Mutations in a minibinder against methionine sulfoxide reductase MsrA

The site on this alphaproteobacterial peptide methionine sulfoxide reductase, MsrA, mixes aromatic rings with charged side chains. A binder has to cover the rings while leaving the nearby hydroxyls and charges either a partner or access to water. The structures and outcomes described here are predictions from a structural model, unverified by experiment.

Target sequence: MKTLSSSFVGAVAGLSAGLFAFFSSGAGAHGQSSGIKTVADLETAVFAGGCFWCVEADFDKIDGVVETVSGYTGGRTDNPTYKTHSEEGHLEAVKVSFDAGEVSFEELVEYFFRNIDPTDAGGQFCDRGNSYTTAVFAQDSEQAEVARAQIDDIEASGVLDEPVVTKIREAAEFFRAEDYHQDYYLKQPAKYRFYRKACRRDARLDDIWGEDPSG

Starting binder, 71 residues: QESESEEGEDLREMARFFIDILSGEDDDPDDGFNEAQLRFIVGVLIELLKNSDDPELRKMAKELEELRKRQ

Computed backbone of the complex, before any changes:
């Protein structure tokens, strides 16, 4: 389940060279100090939600998300780049490393759906094409089940005018995008703010999900 | 005002970036935008600059329009 798709999670995983840095719930009585966690001790989620600058920025706001990596996944090749990935069938995606004790995958999936247009099969917002389509790349069967349940709940609610077309896909190799794409919203804040507003991402999300503080 | 200056400064900064890119004077080989994104963003930027109360921003809009025609 969680252990199938993550490097680990549990008391044993906290015994590395960072022994003082990690604390596992239920096993926290190891005498190991808790507090500092490494990426290797965290769970992984992979989401494709259009422009990975925006998806990265959105997930970085969540307490319990420790690291985000923008990249390419789901295509046919092993060396995708920003210029080649789309023709090779890869999607822009974000790999999210998170502390399951602070935020659950279910919460991440709910947040993900509220921050995409799940009815758009052709892209996301101003970004058109296959590489900007939406998917949850489930790292194990539990993640697939949670993502399916979220889609079912959304469709049962009647909040959307169209069916959910976001795919639940099997985990695939994740390829880190070029360094200049990482943390773009922090490195190039004026370009990022202008792009996000010009693309009308937030305005469209309000239309889709309602203008209630969704927000 | 500081807040109004920040919005105008952002537009001026964007205009400068895209003028440099389209004129070929930018040494940065990659600004992070693909071709479709660049075309879309420049179009939006031109409209915002054309409607600005700041005559320097309107002048930059005309410059961007001319550079776009050369593409």
């Amino acid at each position: 389940m969680k252990t199938l798709s993550s490097s680990f999670v549990g008391a044993v995983a906290g015994l590395s060279a960072g022994l003082f840095a990690f604390f596992s719930s239920g096993a926290g009585a190891h005498g190991q100090s808790s507090g500092i966690k490494t990426v290797a001790d965290l769970e992984t989620a992979v989401f494709a939600g259009g422009c990975f600058w925006c998806v990265e920025a959105d997930f970085d706001k969540i307490d319990g998300v420790v690291e985000t990596v923008s990249g390419y996944t789901g295509g046919r090749t092993d060396n995708p780049t920003y210029k080649t990935h789309s023709e090779e069938g890869h999607l822009e995606a974000v790999k999210v490393s998170f502390d399951a004790g602070e935020v659950s995958f279910e919460e991440l999936v709910e947040y993900f759906f509220r921050n995409i247009d799940p009815t758009d099969a052709g892209g996301q917002f101003c970004d058109r094409g296959n590489s900007y389509t939406t998917a949850v790349f489930a790292q194990d069967s539990e993640q697939a089940e949670v993502a399916r349940a979220q889609i079912d709940d959304i469709e049962a609610s009647g909040v959307l005018d169209e069916p959910v077309v976001t795919k639940i896909r099997e985990a695939a190799e994740f390829f880190r995008a070029e360094d200049y794409h990482q943390d773009y919203y922090l490195k190039q804040p004026a370009k990022y703010r202008f792009y996000r507003k010009a693309c009308r991402r937030d305005a469209r999300l309000d239309d889709i999900w309602g203008e209630d503080p969704s927000g | 005002q500081e807040s109004e200056s920040e919005e105008g400064e952002d537009l001026r900064e964007m205009a400068r970036f895209f003028i440099d890119i389209l004129s070929g004077e930018d040494d940065d080989p990659d600004d992070g935008f693909n071709e479709a994104q660049l075309r879309f963003i420049v179009g939006v930027l031109i409209e915002l600059l054309k409607n600005s109360d700041d005559p320097e921003l309107r002048k930059m809009a005309k410059e961007l329009e001319e550079l776009r025609k050369r593409q």

The binder meets the site with two helices and the loop between them. Each mutant is made from the best design so far, called the template, and compared with it.

The first mutant combines Asp31→Gln and Gly32→Tyr in the binder's loop, where the original backbone hydrogen-bonds to target Tyr184 and Tyr82, respectively. Placed in the template, the pair shifts predicted binding unfavorably. Both bonds disappear, and Tyr32 lies against target Tyr180, which binder Asp30 no longer reaches. The loop may need the flexibility of glycine, although the two effects cannot be separated.

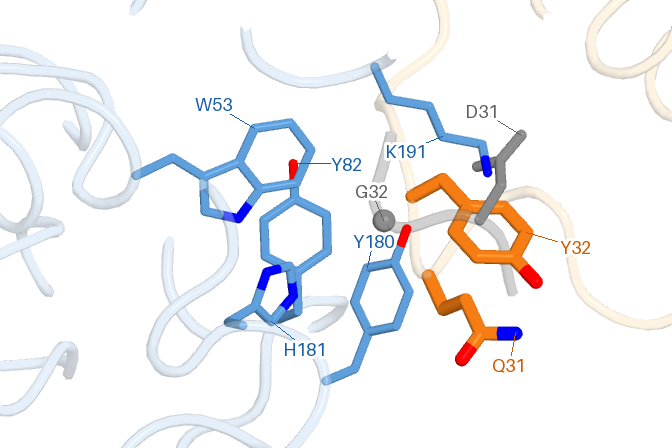
Asp31→Gln and Gly32→Tyr near target Tyr82, Tyr180 and His181, with old side chains gray, new ones orange and target residues blue. Each close-up shows one of several predicted models, with close polar atoms joined by dashes; the discussion ignores those that don't recur across predictions.

Asn34→Asp and Gln37→His replace two binder amides. Asn34, in the loop, rests on target Tyr82 and hydrogen-bonds to Tyr132, while Gln37, in the second helix, bonds to target Tyr82, Asp127 and Tyr132. In this mutant, the binder's predicted hold is far weaker. The model cannot place the binder reliably, so there are no new contacts to interpret. Plausibly, the pair disrupts the hydrogen-bond network and brings a repelling charge near target Asp127.

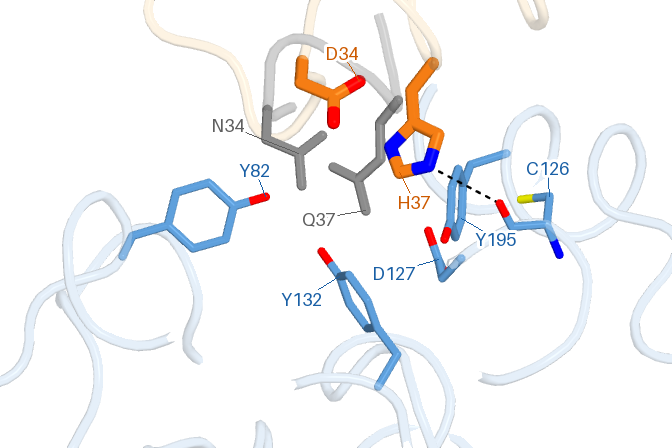
Asn34→Asp and Gln37→His with target Tyr82, Asp127 and Tyr132.

Leu45→Ala shortens a side chain in the binder's second helix that lies against target Phe194. With this mutation, modelled binding gets better, and the mutant becomes the template. Ala45 still touches the ring, and binder Phe18 now joins it. Binder Glu6 and Asp10 gain packing against target Arg193 and Ala190, respectively, while binder Met14 and Ile41 give up some of theirs. The smaller residue probably lets the helices settle differently around the ring.

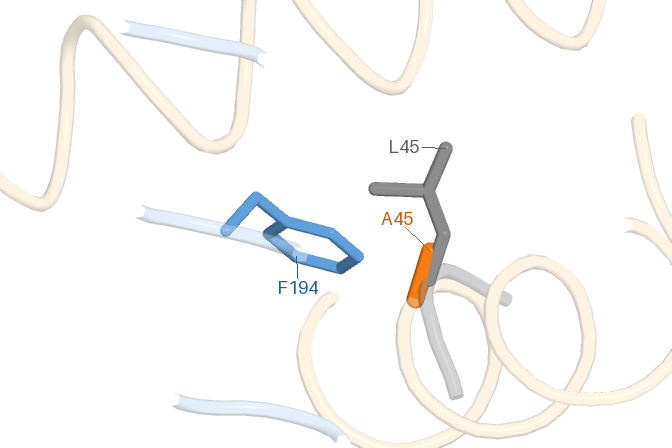
Leu45→Ala beside target Phe194.

Leu11→Trp enlarges a first-helix residue that grazes target Phe194, and Val44→Ile enlarges a second-helix residue resting on target Ala198. Together they shift computed binding unfavorably, by a large margin. Trp11 packs against Phe194 and Ile44 stays on Ala198, while binder Glu6 loses its packing against target Arg193. Crowding is a possible cause, but the contacts, which include gains elsewhere, do not explain so large a loss.

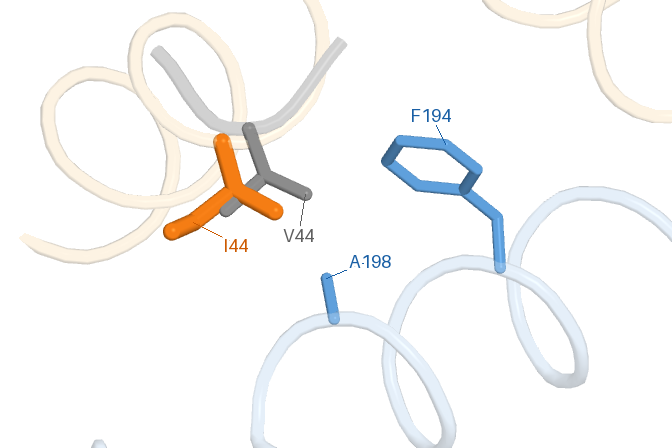
Val44→Ile with target Phe194 and Ala198.

Asp30→Glu lengthens a binder loop residue lying on target Tyr180, and Ala45→Gly removes the methyl group touching target Phe194. In this mutant, the expected hold on the target is stronger, and both mutations enter the template. Glu30 keeps the Tyr180 contact, Gly45 hardly meets Phe194, and binder Glu13 now reaches target Ala190. Extra room at position 45 would fit the earlier alanine result, but the longer reach of glutamate could also be responsible.

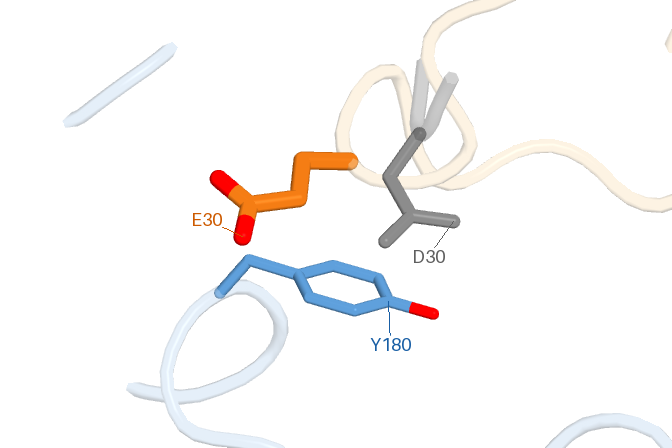
Asp30→Glu beside target Tyr180.

Glu13→Val puts a small hydrophobic residue at the first-helix position that now touches target Ala190. Here predicted binding stays about where it was, and the template keeps glutamate. Valine makes the same contact, which suggests that the charge contributes little.

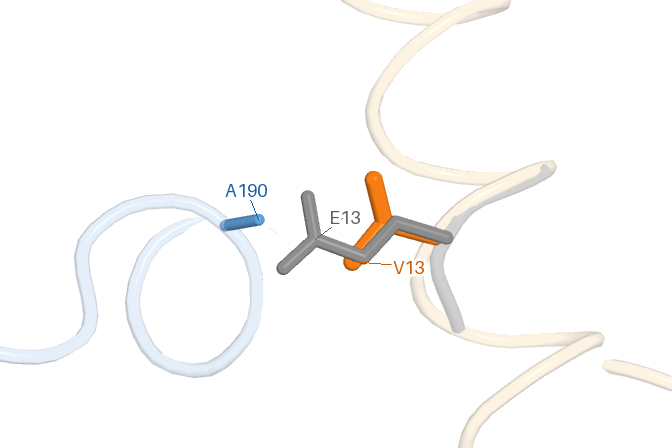
Glu13→Val beside target Ala190.

Glu2→Gln neutralizes a residue near the binder's amino terminus that has no lasting contact with the target. Placed in the template, it leaves modelled binding essentially as it was and is not retained. Gln2 reaches target Arg193, while binder Glu7 loses its packing against target Lys197, so the changes may offset each other.

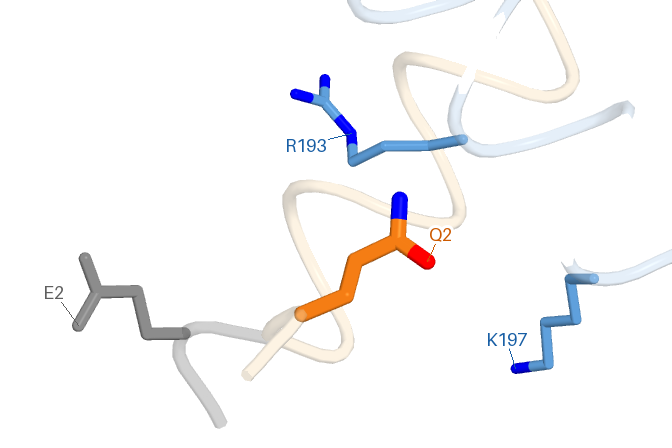
Glu2→Gln near target Arg193 and Lys197, with the old binder laid onto the new pose.

Asn34→Val removes the binder loop amide that sits against target Tyr82 and hydrogen-bonds to Tyr132. In the valine mutant, the computed hold is far weaker. The packing against Tyr82 survives, but valine has no polar group to offer Tyr132. This points to the hydrogen bond as an important contribution, although a branched side chain may also strain the loop.

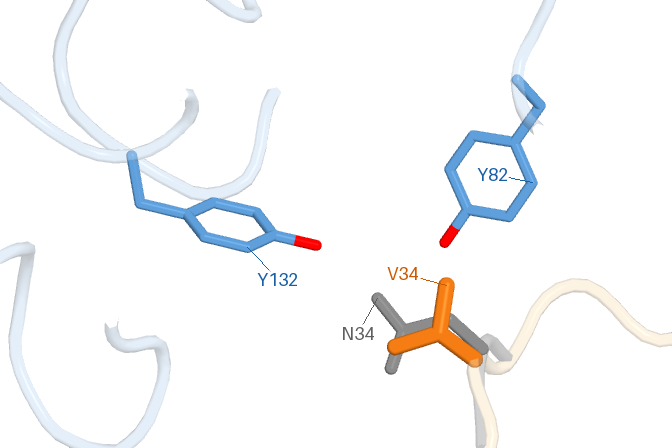
Asn34→Val with target Tyr82 and Tyr132.

Glu13→Trp places a large aromatic group where the binder's glutamate meets target Ala190. With tryptophan, predicted binding gets worse. The ring touches both Ala190 and Lys191 of the target, so the added contact brings no net benefit. Since valine is tolerated here, bulk is a likelier cause than loss of charge.

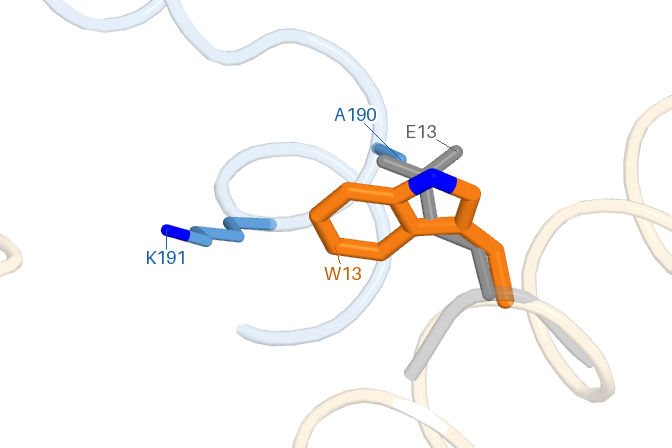
Glu13→Trp with target Ala190 and Lys191.

Arg16→Val changes a first-helix residue with no regular target partner, and Ile41→Leu changes a second-helix residue lying against target Phe194 and Tyr195. The pair leaves expected binding about where it was, and the template stands. Val16 stays clear of the target and Leu41 meets both rings, apparently because a similar hydrophobic volume serves as well.

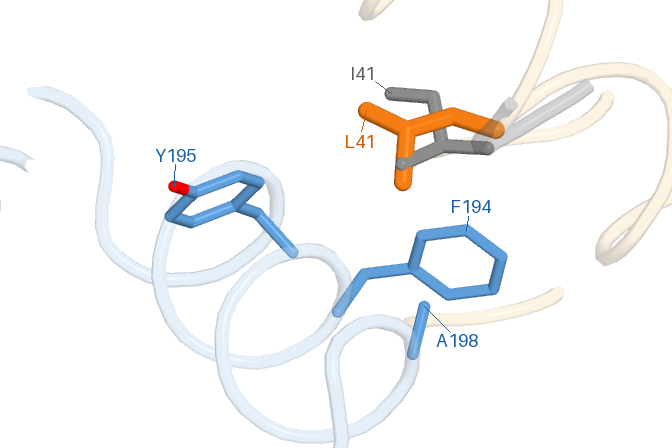
Ile41→Leu with target Phe194, Tyr195 and Ala198.

Glu2→Gln returns alongside Pro29→Ile. Binder Glu2 has no steady partner, and Pro29, in the loop, only brushes target Tyr180. In this mutant, the modelled hold is practically unchanged, and neither mutation is kept. Gln2 skims target Arg193 and Lys197, binder Glu7 again loses its packing, and Ile29 makes no lasting contact. Both mutated positions appear peripheral.

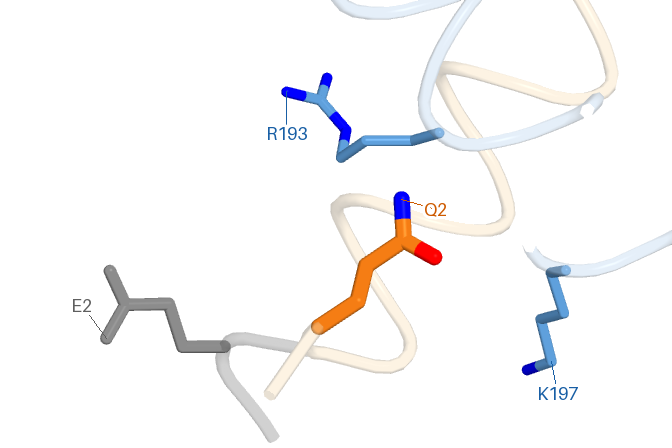
Glu2→Gln with target Arg193 and Lys197, the old binder superimposed on the new pose.

Phe40→Tyr adds a hydroxyl to the second-helix ring that covers target Cys126 and Ala198. For this mutation, computed binding stays about level, so phenylalanine remains. Tyr40 still lies on Cys126 but exchanges packing against Ala198 for a hydrogen bond to its backbone. That bond may only repay the cost of taking the hydroxyl out of water.

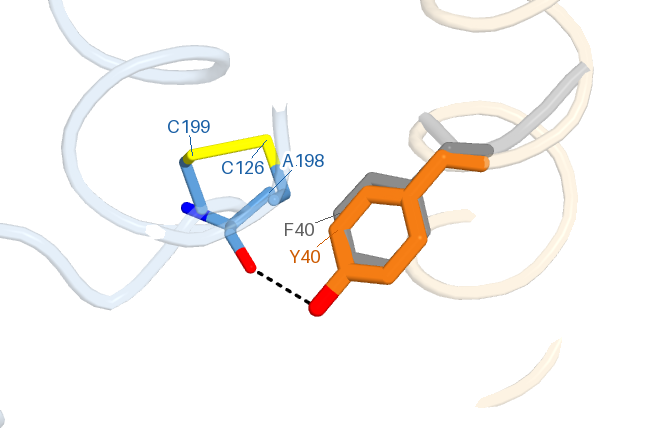
Phe40→Tyr with target Cys126, Ala198 and Cys199.

Glu13→Val and Phe40→Tyr are next combined, altering the binder's contact with target Ala190 and its contacts with Cys126 and Ala198. Placed in the template, they leave predicted binding much as it was and are not adopted. Each residue repeats the contacts it makes as a single mutation, with no sign of cooperation.

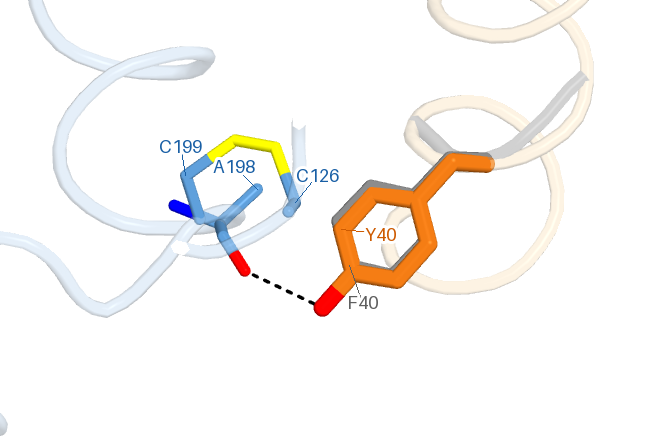
Phe40→Tyr in the double mutant, near target Cys126, Ala198 and Cys199.

Leu48→Glu introduces a charge where the binder's second helix touches target Phe194. In the glutamate mutant, the expected hold is about the same, and the template keeps leucine. Glu48 makes only marginal contact with the ring. The position probably lies at the edge of the hydrophobic patch, where a carboxylate can face water.

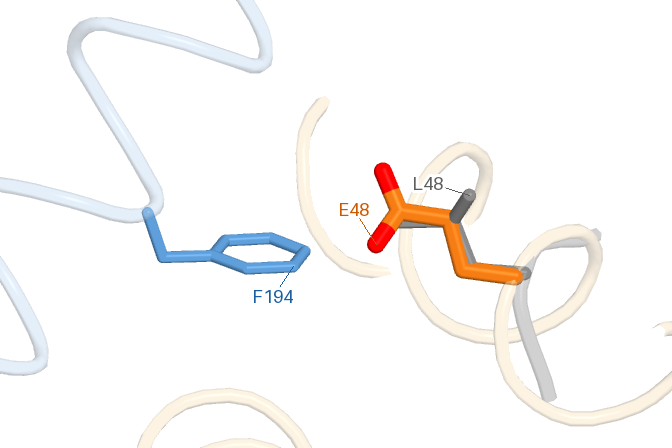
Leu48→Glu beside target Phe194.

Gln37→Thr shortens the binder side chain that hydrogen-bonds to target Tyr82, Asp127 and Tyr132 and rests on Tyr195. With threonine, modelled binding gets worse. Thr37 keeps the Asp127 bond and the Tyr195 contact but loses the bonds to Tyr82 and Tyr132. Binder Asn34 gains a backbone bond to target Tyr82, while binder Glu30, Asp31 and Phe40 lose contacts with target Tyr180, Tyr184 and Ala198, respectively. Threonine seems too short to span the polar cluster.

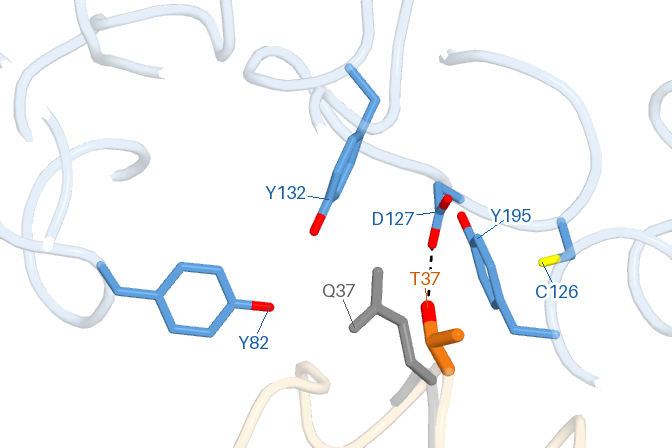
Gln37→Thr with target Tyr82, Asp127, Tyr132 and Tyr195.

Pro29→Glu and Phe40→Tyr alter the binder proline that grazes target Tyr180 and the ring that covers target Cys126 and Ala198. The pair leaves computed binding roughly where it was and is not carried forward. Glu29 finds no stable partner, and Tyr40 again touches Cys126 and bonds to the Ala198 backbone, consistent with the earlier tolerance at both positions.

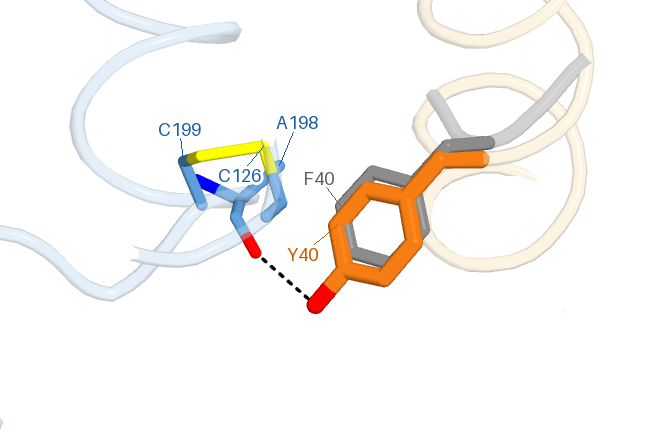
Phe40→Tyr beside target Cys126, Ala198 and Cys199.

The best design overall carries Asp30→Glu and Leu45→Gly, the latter reached through alanine. It is predicted to bind far better than the starting design, and its interface is modelled with confidence.

Final sequence: QESESEEGEDLREMARFFIDILSGEDDDPEDGFNEAQLRFIVGVGIELLKNSDDPELRKMAKELEELRKRQ

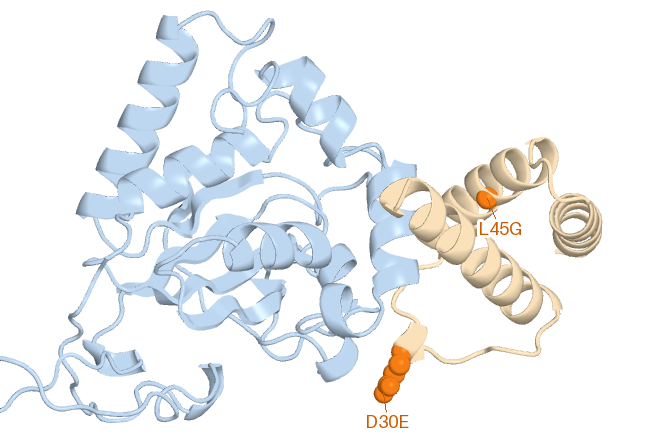
The whole final complex, with the target pale blue, the binder pale orange and the changed positions, Glu30 and Gly45, as orange spheres.

The predictions favor a binder that keeps the amides of Asn34 and Gln37 against the target's polar cluster of Tyr82, Asp127 and Tyr132. They also favor retaining binder Asp31 and Gly32, whose backbone bonds to target Tyr184 and Tyr82. On either side of that pair, binder Glu30 rests on target Tyr180, and binder Phe33 lies against target Trp53, Lys191 and Tyr195.

Around target Phe194, the favored arrangement is a very small residue at binder position 45, with hydrophobic contact supplied by binder Met14, Phe18 and Ile41. Leucine appears acceptable at position 41, and either phenylalanine or tyrosine suits position 40. Acidic binder residues at positions 6, 7, 10 and 31 form modelled salt bridges with the target's basic Lys191, Arg193 and Lys197, although no mutant tests these alone. Binder positions 2, 16, 29 and 48 tolerate the replacements tried. The predictions argue against losing either amide, placing tryptophan at position 13, or jointly enlarging positions 31 and 32 or positions 11 and 44.